# A helical minibinder for a carboxymuconolactone decarboxylase-like protein

The binder covers a surface near the N-terminus of the target, a carboxymuconolactone decarboxylase-like domain-containing protein. This surface consists of short helical segments and neighbouring loops, rich in alanine, serine, proline and glycine. The 64-residue binder lays two helices across it, joined by a loop.

Target sequence: MAARIHPLPPTELSPEQSALYASITGGPRAAGPQHFALTAADGSLRGPFDAMLRSPAVGAAQQELGAAIRYRTRLDDRARELAILLVAARWSSGFEREAHEAVARAIGFDESELATLARQDVSGFSEDERLIGQTVIALLDGDLTDDEWAAASAALGEQGVFELTALVGYYSTLALQLRVFRVG

Starting binder: SERLARVTALYQEIMQEIYLFLKENLEDESEEGKEARARAVALMQEAVLAYNKFVEEEEEEEAQ

A model of the two together, with the target as the first chain:
């Protein structure tokens, strides 16, 4: 499929777009080892961050939510990446899968675990990780039954369930935007 | 490399300060405000170019 937008190099950015660009490249995503590059060789942002430049105000709020989900939740690293990879699998989002498989490998996921998640299957994971995965799958279907709510809230608390709903919504929004704009 | 990590940290600090300046001044419609934003955008572009060149040179040295 042909691209619908072209990456914007820094030389083409308005002041509002430059502020968003600077917030992303100066923010927590840029700290530490880069398992998946934030920018291309010409300096343009990659993936959903380039798309967000089309609405700097909305994009700024969206990327801040993403940073909170990545760095300021109670979810441990494995739970977070497991959840993200299930969203990517449900949407068939190649960009999100590639980026987050790189992060997952760095924190110890093996190839069998990654292949299983790509099939939306959590049966081979620990009891705690299966519960998170099953909750994410239900959220992707649009709700939790009373029994699912009881199990998820007992294990994660109201805060953890809220954070999973935000994670599912955010990464589903990214997957939709990547698809609609025909970004990588 | 330790050198790459240090320069990357400096770059991130510069980008954060540019972000804060632009955010605080986006609505200043005076001539001075518009000029200040244009200078900050130009500084950002120079920093990106300089950083990308540094990274490229580091990658070439590591490939030797």
């Amino acid at each position: 499929m042909a691209a619908r937008i072209h990456p914007l190099p820094p030389t083409e950015l308005s002041p509002e777009q430059s502020a968003l660009y600077a917030s992303i490249t100066g923010g927590p995503r840029a700290a530490g080892p880069q398992h998946f590059a934030l920018t291309a060789a010409d300096g343009s942002l990659r993936g959903p961050f380039d798309a967000m430049l089309r609405s700097p105000a909305v994009g700024a709020a969206q990327q801040e939510l993403g940073a909170a989900i990545r760095y300021r939740t109670r979810l441990d690293d494995r739970a977070r990446e497991l959840a993200i990879l299930l969203v990517a699998a449900r949407w068939s989002s190649g960009f999100e899968r590639e980026a987050h498989e790189a992060v997952a490998r760095a924190i110890g996921f093996d190839e069998s675990e990654l292949a299983t998640l790509a099939r939306q299957d959590v049966s081979g994971f620990s009891e705690d990780e299966r519960l998170i995965g099953q909750t994410v799958i239900a959220l992707l279907d649009g709700d939790l039954t009373d029994d699912e709510w009881a199990a998820a809230s007992a294990a994660l608390g109201e805060q953890g369930v809220f954070e999973l709903t935000a994670l599912v919504g955010y990464y589903s929004t990214l997957a939709l935007q990547l698809r609609v704009f025909r970004v990588g | 490399s330790e050198r790459l990590a240090r320069v990357t940290a400096l770059y991130q600090e510069i980008m954060q300060e540019i972000y804060l300046f632009l955010k605080e001044n986006l609505e200043d419609e005076s001539e001075e405000g518009k000029e200040a934003r244009a200078r900050a955008v130009a500084l950002m572009q120079e920093a990106v170019l300089a950083y990308n060149k540094f990274v490229e040179e580091e990658e070439e040295e590591e490939a030797q």

All structures and binding effects here are computational estimates that experiments would have to confirm. Each variant carries two binder substitutions and is compared with the current lead, initially the starting binder.

## Helix 1, the loop and the target's proline patch

Y19F/L26Y changes binder Tyr19, which lies against target Ala19, Ala22 and Ser23, and loop residue Leu26, which rests on target Pro15 and Glu16. The variant ranks worse. It has no reliable pose, so its contacts are unknown. The lost hydroxyl may matter at a partly exposed site, or the new ring may be too bulky for the loop.

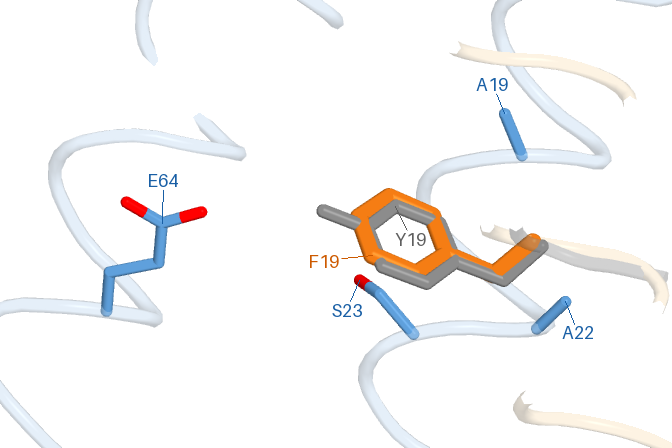
Y19F beside target Ala19, Ala22 and Ser23, with the old side chain gray, the new one orange and target residues blue. Each close-up shows one of several predicted models, with close polar atoms joined by dashes; the text counts only contacts that most of the models share.

In Q12E/L22M, the outgoing Gln12 touches target Ala30 and hydrogen-bonds to its backbone, while Leu22 sits on target Ser18 and Ala19. Predicted binding is much worse, and the complex is too uncertain to interpret. Glutamate cannot donate a hydrogen bond to a backbone carbonyl as glutamine can, and flexible methionine may fit less snugly than leucine.

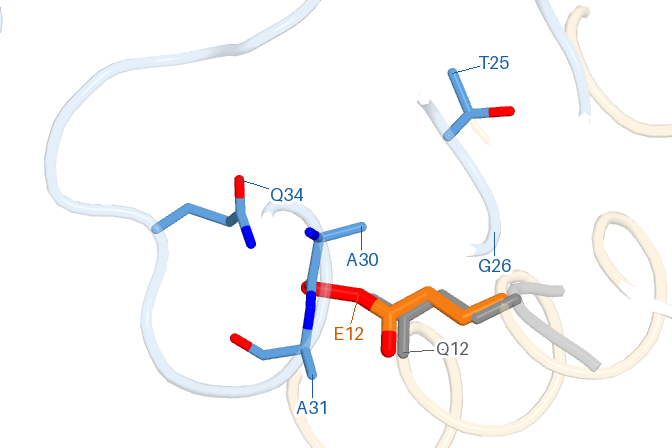
Q12E with target Thr25, Gly26, Ala30, Ala31 and Gln34.

I18L/Q45E alters Ile18, which only grazes target Ala22, and helix 2 residue Gln45, which contacts target Pro10 and Thr11 and hydrogen-bonds to the Pro10 backbone. The ranking is essentially unchanged, and the lead stays. Leu18 has no consistent target contact, and Glu45 keeps only its packing on Pro10. The binder shifts: Gln12 leaves target Ala30, but Tyr11 gains a hydrogen bond to the target Thr25 backbone, and Leu4 and Thr8 reach target Pro33 and Ala31. Gains and losses may roughly cancel.

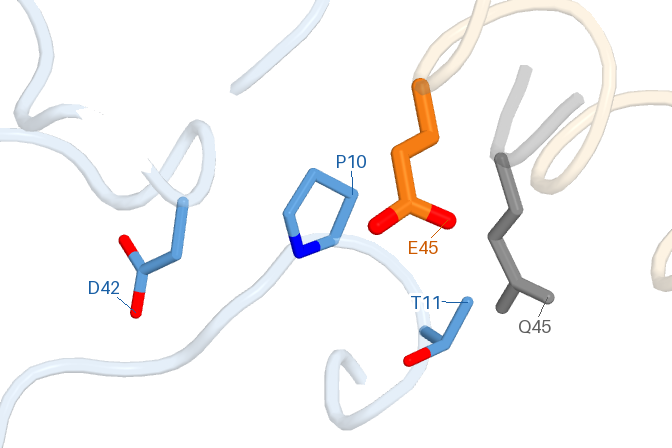
Q45E near target Pro10, Thr11 and Asp42.

Q12I/L22I puts isoleucine in place of both Gln12, the partner of target Ala30, and Leu22, which covers target Ser18 and Ala19. This variant is inferior by the score. Ile22 keeps the same neighbours, and Ile12 touches target Gly26 and Ala30 but cannot make the side-chain hydrogen bond. Nonpolar contact seems a poor replacement for that bond, although the altered branching at position 22 could also contribute.

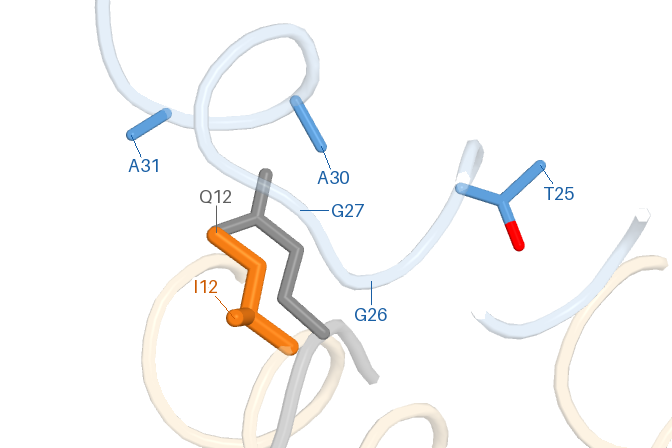
Q12I among target Thr25, Gly26, Gly27, Ala30 and Ala31.

I18L/L26F replaces Ile18, at the margin of target Ala22, and Leu26, on target Pro15 and Glu16. The pair is expected to hurt binding, and its placement is uncertain. Because I18L also appears in a neutral variant, suspicion falls on Phe26. Like tyrosine, it may be too large or rigid for this spot.

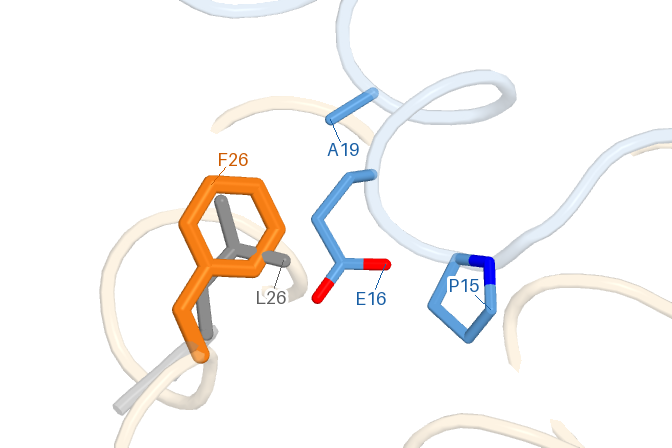
L26F next to target Pro15, Glu16 and Ala19.

Q12L/L22Y exchanges the glutamine bonded to target Ala30 and the leucine on target Ser18 and Ala19. It ranks far below the lead, with no dependable model of the complex. Leucine offers the target backbone no polar partner, and a tyrosine ring could hold helix 1 away from the small target residues beneath it.

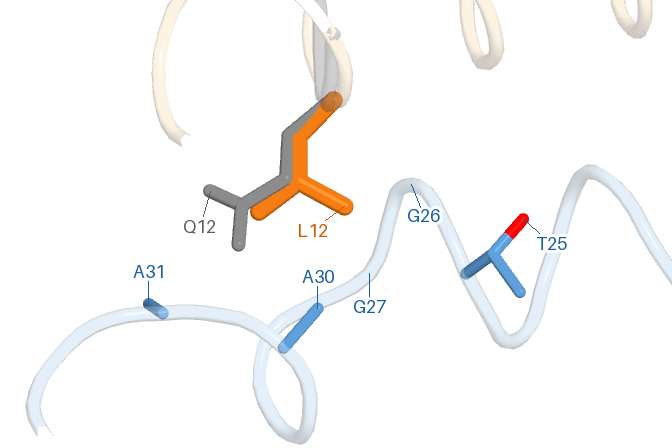
Q12L overlaid on the earlier design's pose, with target Thr25, Gly26, Gly27, Ala30 and Ala31.

## Both helices over the target's central helix

R37K/V41I changes two helix 2 residues at target Pro15: Arg37 just brushes it, and Val41 lies against it. The variant is predicted to bind better and becomes the current lead. Lys37 makes no consistent contact in this model, while Ile41 touches target Ser18 as well as Pro15. Isoleucine's extra carbon plausibly fills a small gap, though the two substitutions are not tested separately.

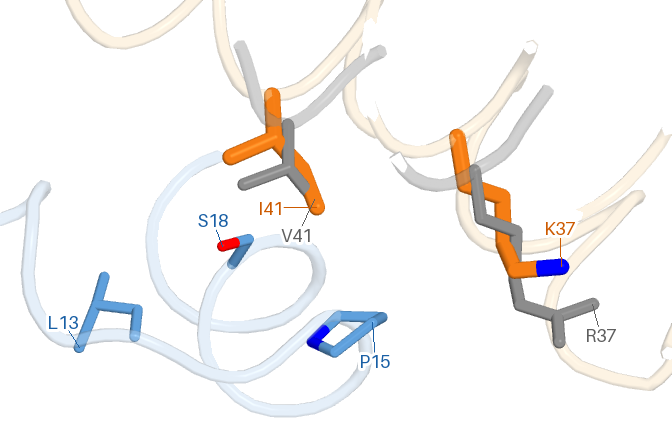
V41I and R37K with target Leu13, Pro15 and Ser18.

L22Q/M44Y replaces Leu22, on target Ser18 and Ala19, and Met44, on target Ser18 and Tyr21. By the score it is greatly inferior, and no clear binding mode emerges. Glutamine brings an amide into a largely nonpolar contact, while tyrosine may crowd the space beside the target's own ring.

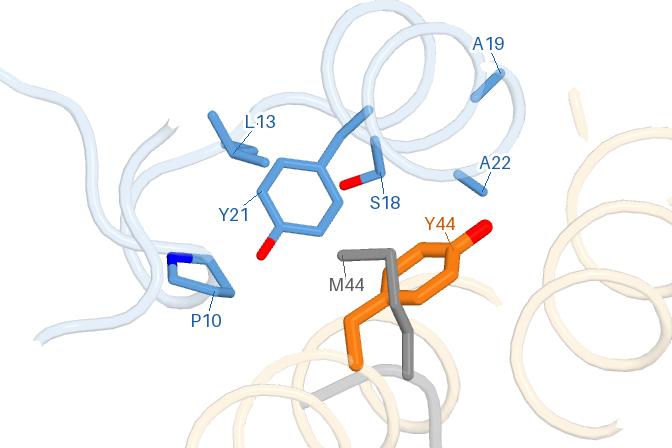
M44Y facing target Pro10, Leu13, Ser18, Tyr21 and Ala22.

M15N/V48L acts on both sides of target Tyr21. Binder Met15 touches that residue along with target Ala22 and Thr25, and Val48 touches it along with target Pro10. These changes are expected to hurt binding badly. The pose is unresolved, but short, polar asparagine probably cannot supply methionine's packing, and leucine may overfill valine's place.

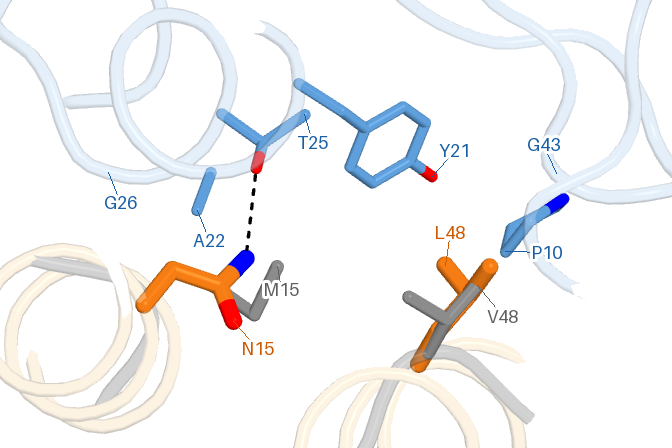
M15N and V48L around target Pro10, Tyr21, Ala22 and Thr25.

Q12Y/V48I again changes Val48, on target Pro10 and Tyr21, together with Gln12. In the current lead, Gln12 contacts target Gly26, Ala30 and Ala31 and hydrogen-bonds to the Gly27 backbone. The variant ranks much worse and cannot be placed with confidence. Tyrosine is unlikely to reproduce glutamine's bonding geometry, and even one added carbon at position 48 may be unwelcome.

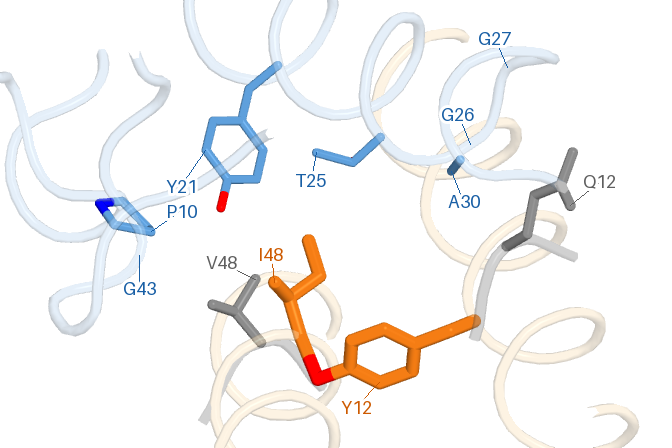
Q12Y and V48I overlaid on the earlier design's pose, with target Pro10, Tyr21, Gly26, Gly27 and Ala30.

M15R/L22E puts charges in place of Met15, over target Tyr21, Ala22 and Thr25, and Leu22, over target Ser18 and Ala19. The prediction is for far worse binding, without a trustworthy pose. These target residues are all uncharged, so burying either new side chain would probably cost hydration with little in return.

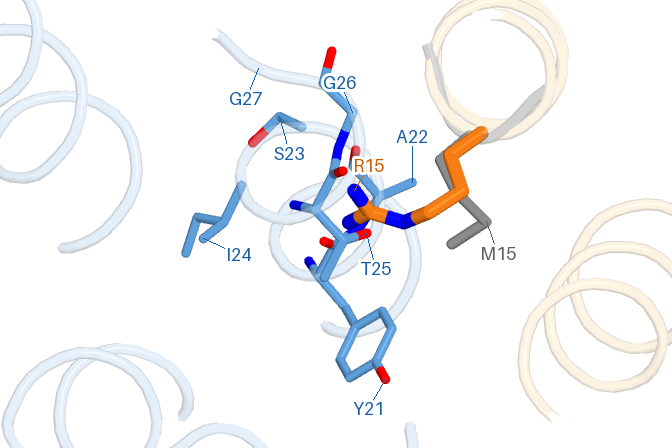
M15R overlaid on the earlier design's pose, along target Tyr21 to Gly27.

M44S/E61A shortens Met44, which contacts target Ser18 and Tyr21, and Glu61, which has no regular partner on the target. The variant is superior by the score and takes over as the current lead, keeping R37K/V41I. Ser44 only skims target Tyr21, and Ala61 stays clear of the target. The binder moves, so that Tyr11 lies on target Thr25 and hydrogen-bonds to its backbone, and Thr8 meets target Ala31. Meanwhile, Met15 loses target Tyr21 and Thr25, and Tyr19 loses target Ala22. A smaller residue at position 44 may let the helices settle differently, but removing the charge at position 61 could also play a part.

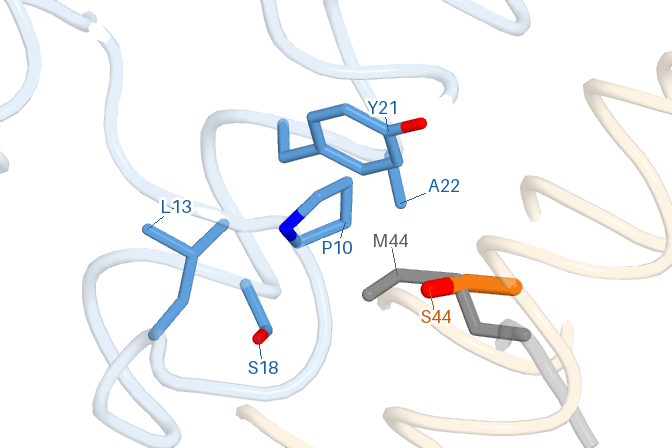
M44S with target Pro10, Leu13, Ser18, Tyr21 and Ala22.

## The rim of the interface

Y11E/L49A replaces Tyr11, which touches target Thr25 and Gly26 and bonds to the Thr25 backbone, and Leu49, which leans on target Asp42. It falls far down the ranking, and its contacts cannot be read reliably. Glutamate has neither tyrosine's flat ring nor its hydroxyl donor, and alanine is probably too short to reach Asp42.

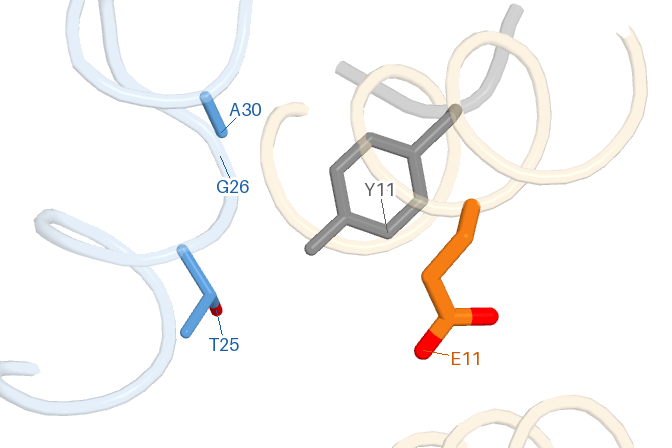
Y11E near target Thr25, Gly26 and Ala30.

Y11A/E59Y changes the residues that hydrogen-bond to the backbones of target Thr25 and Gln34, respectively. The combination is predicted to bind much worse. No firm pose is available, but alanine removes both the ring and the hydroxyl at position 11. Tyrosine may also be a poor substitute for Glu59, whose carboxylate is well suited to accepting a backbone hydrogen bond.

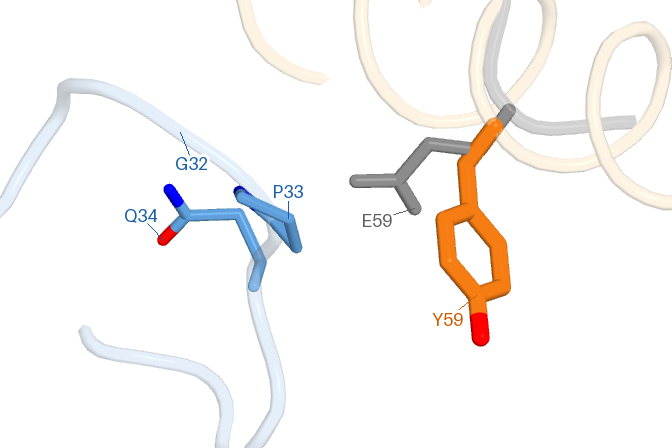
E59Y overlaid on the earlier design's pose, beside target Gly32, Pro33 and Gln34.

L26P/I41S alters the residues flanking target Pro15. Leu26 also touches target Glu16, and Ile41 now also touches target Thr11 and Ser18. The result is markedly inferior by the score. Pro26 has no lasting target contact, and Ser41 scarcely reaches Ser18. The binder slides, gaining hydrogen bonds from Gln12 to the backbones of target Ala30 and Gly32, but losing Tyr11's hold on target Thr25 and Thr8's contact with target Ala31. Nonpolar packing around Pro15 seems to help anchor the whole pose, and proline may also distort the loop.

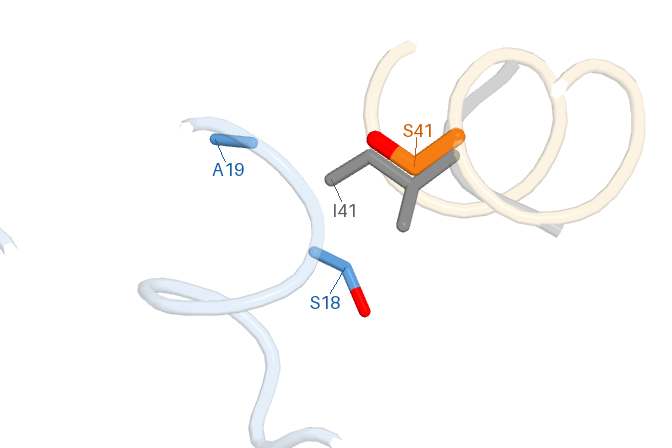
I41S near target Ser18 and Ala19, with the old binder overlaid on the new pose.

Y11W/L22Q replaces Tyr11, at target Thr25 and Gly26, and Leu22, which in this lead spans target Pro15, Ser18 and Ala19. A large loss of binding is predicted, and the binder's position is unclear. Tryptophan keeps an aromatic ring but moves the hydrogen-bond donor. L22Q also occurs in an earlier, much poorer variant, so it could account for the drop by itself.

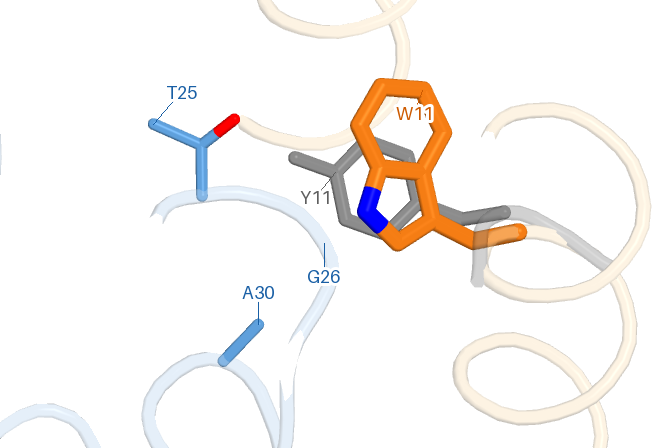
Y11W overlaid on the earlier design's pose, with target Thr25, Gly26 and Ala30.

N52L/E59P changes Asn52, which hydrogen-bonds to target Thr39, and Glu59, which bonds to the target Gln34 backbone. The variant ranks far worse and yields no convincing complex. Neither new side chain can form a hydrogen bond, and proline is likely to disrupt the end of helix 2.

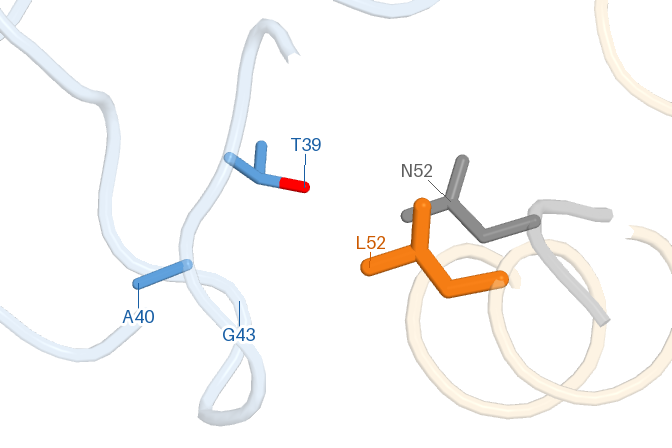
N52L beside target Thr39, Ala40 and Gly43.

## The complete interface

The best design is R37K/V41I/M44S/E61A. It ranks far better than the starting binder, and its interface is modelled with confidence.

Final binder: SERLARVTALYQEIMQEIYLFLKENLEDESEEGKEAKARAIALSQEAVLAYNKFVEEEEEAEAQ

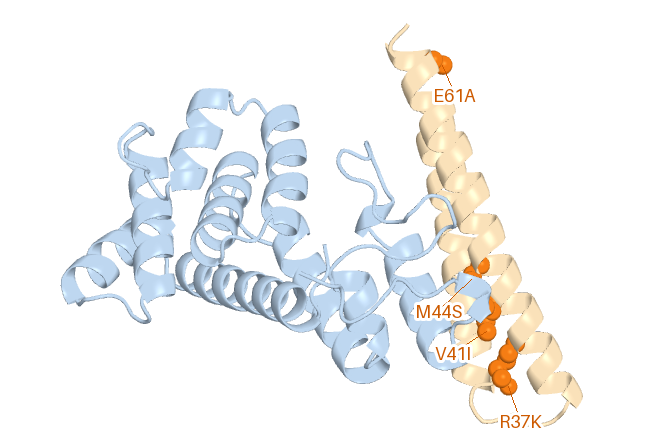
The final complex, with the target pale blue, the binder pale orange and side chains that differ from the start shown as orange spheres.

## What the target favors

Because the substitutions come in pairs, preferences at single positions are inferences. The predictions favor medium-sized aliphatic side chains over the target's central helix. Binder Leu22, Leu26 and Ile41 surround target Pro15, Met15 covers target Ala22 and Gly26, and Val48 meets target Tyr21 and Thr25. Tyr19 adds packing on target Ala19 and Ser23. At position 44, a small serine accompanies a better-ranked fit despite making little contact.

Around this core, the models favor polar groups that reach the target's backbone: Tyr11 to Thr25, Gln12 to Gly27, Gln45 to Asp42, Tyr51 to Ala30 and Glu59 to Gln34. Binder Asn52 also bonds to target Thr39. Tyr51 is never varied, and Gln45 becomes glutamate in a neutral variant, so the need for those two is less clear.

The predictions argue against charged or amide side chains at positions 15 and 22, aromatic rings at 22, 26 and 44, anything larger than valine at 48, and shrinking Ile41 to serine. They also disfavor replacing Tyr11, Gln12, Asn52 or Glu59, and introducing proline into the loop or helix 2.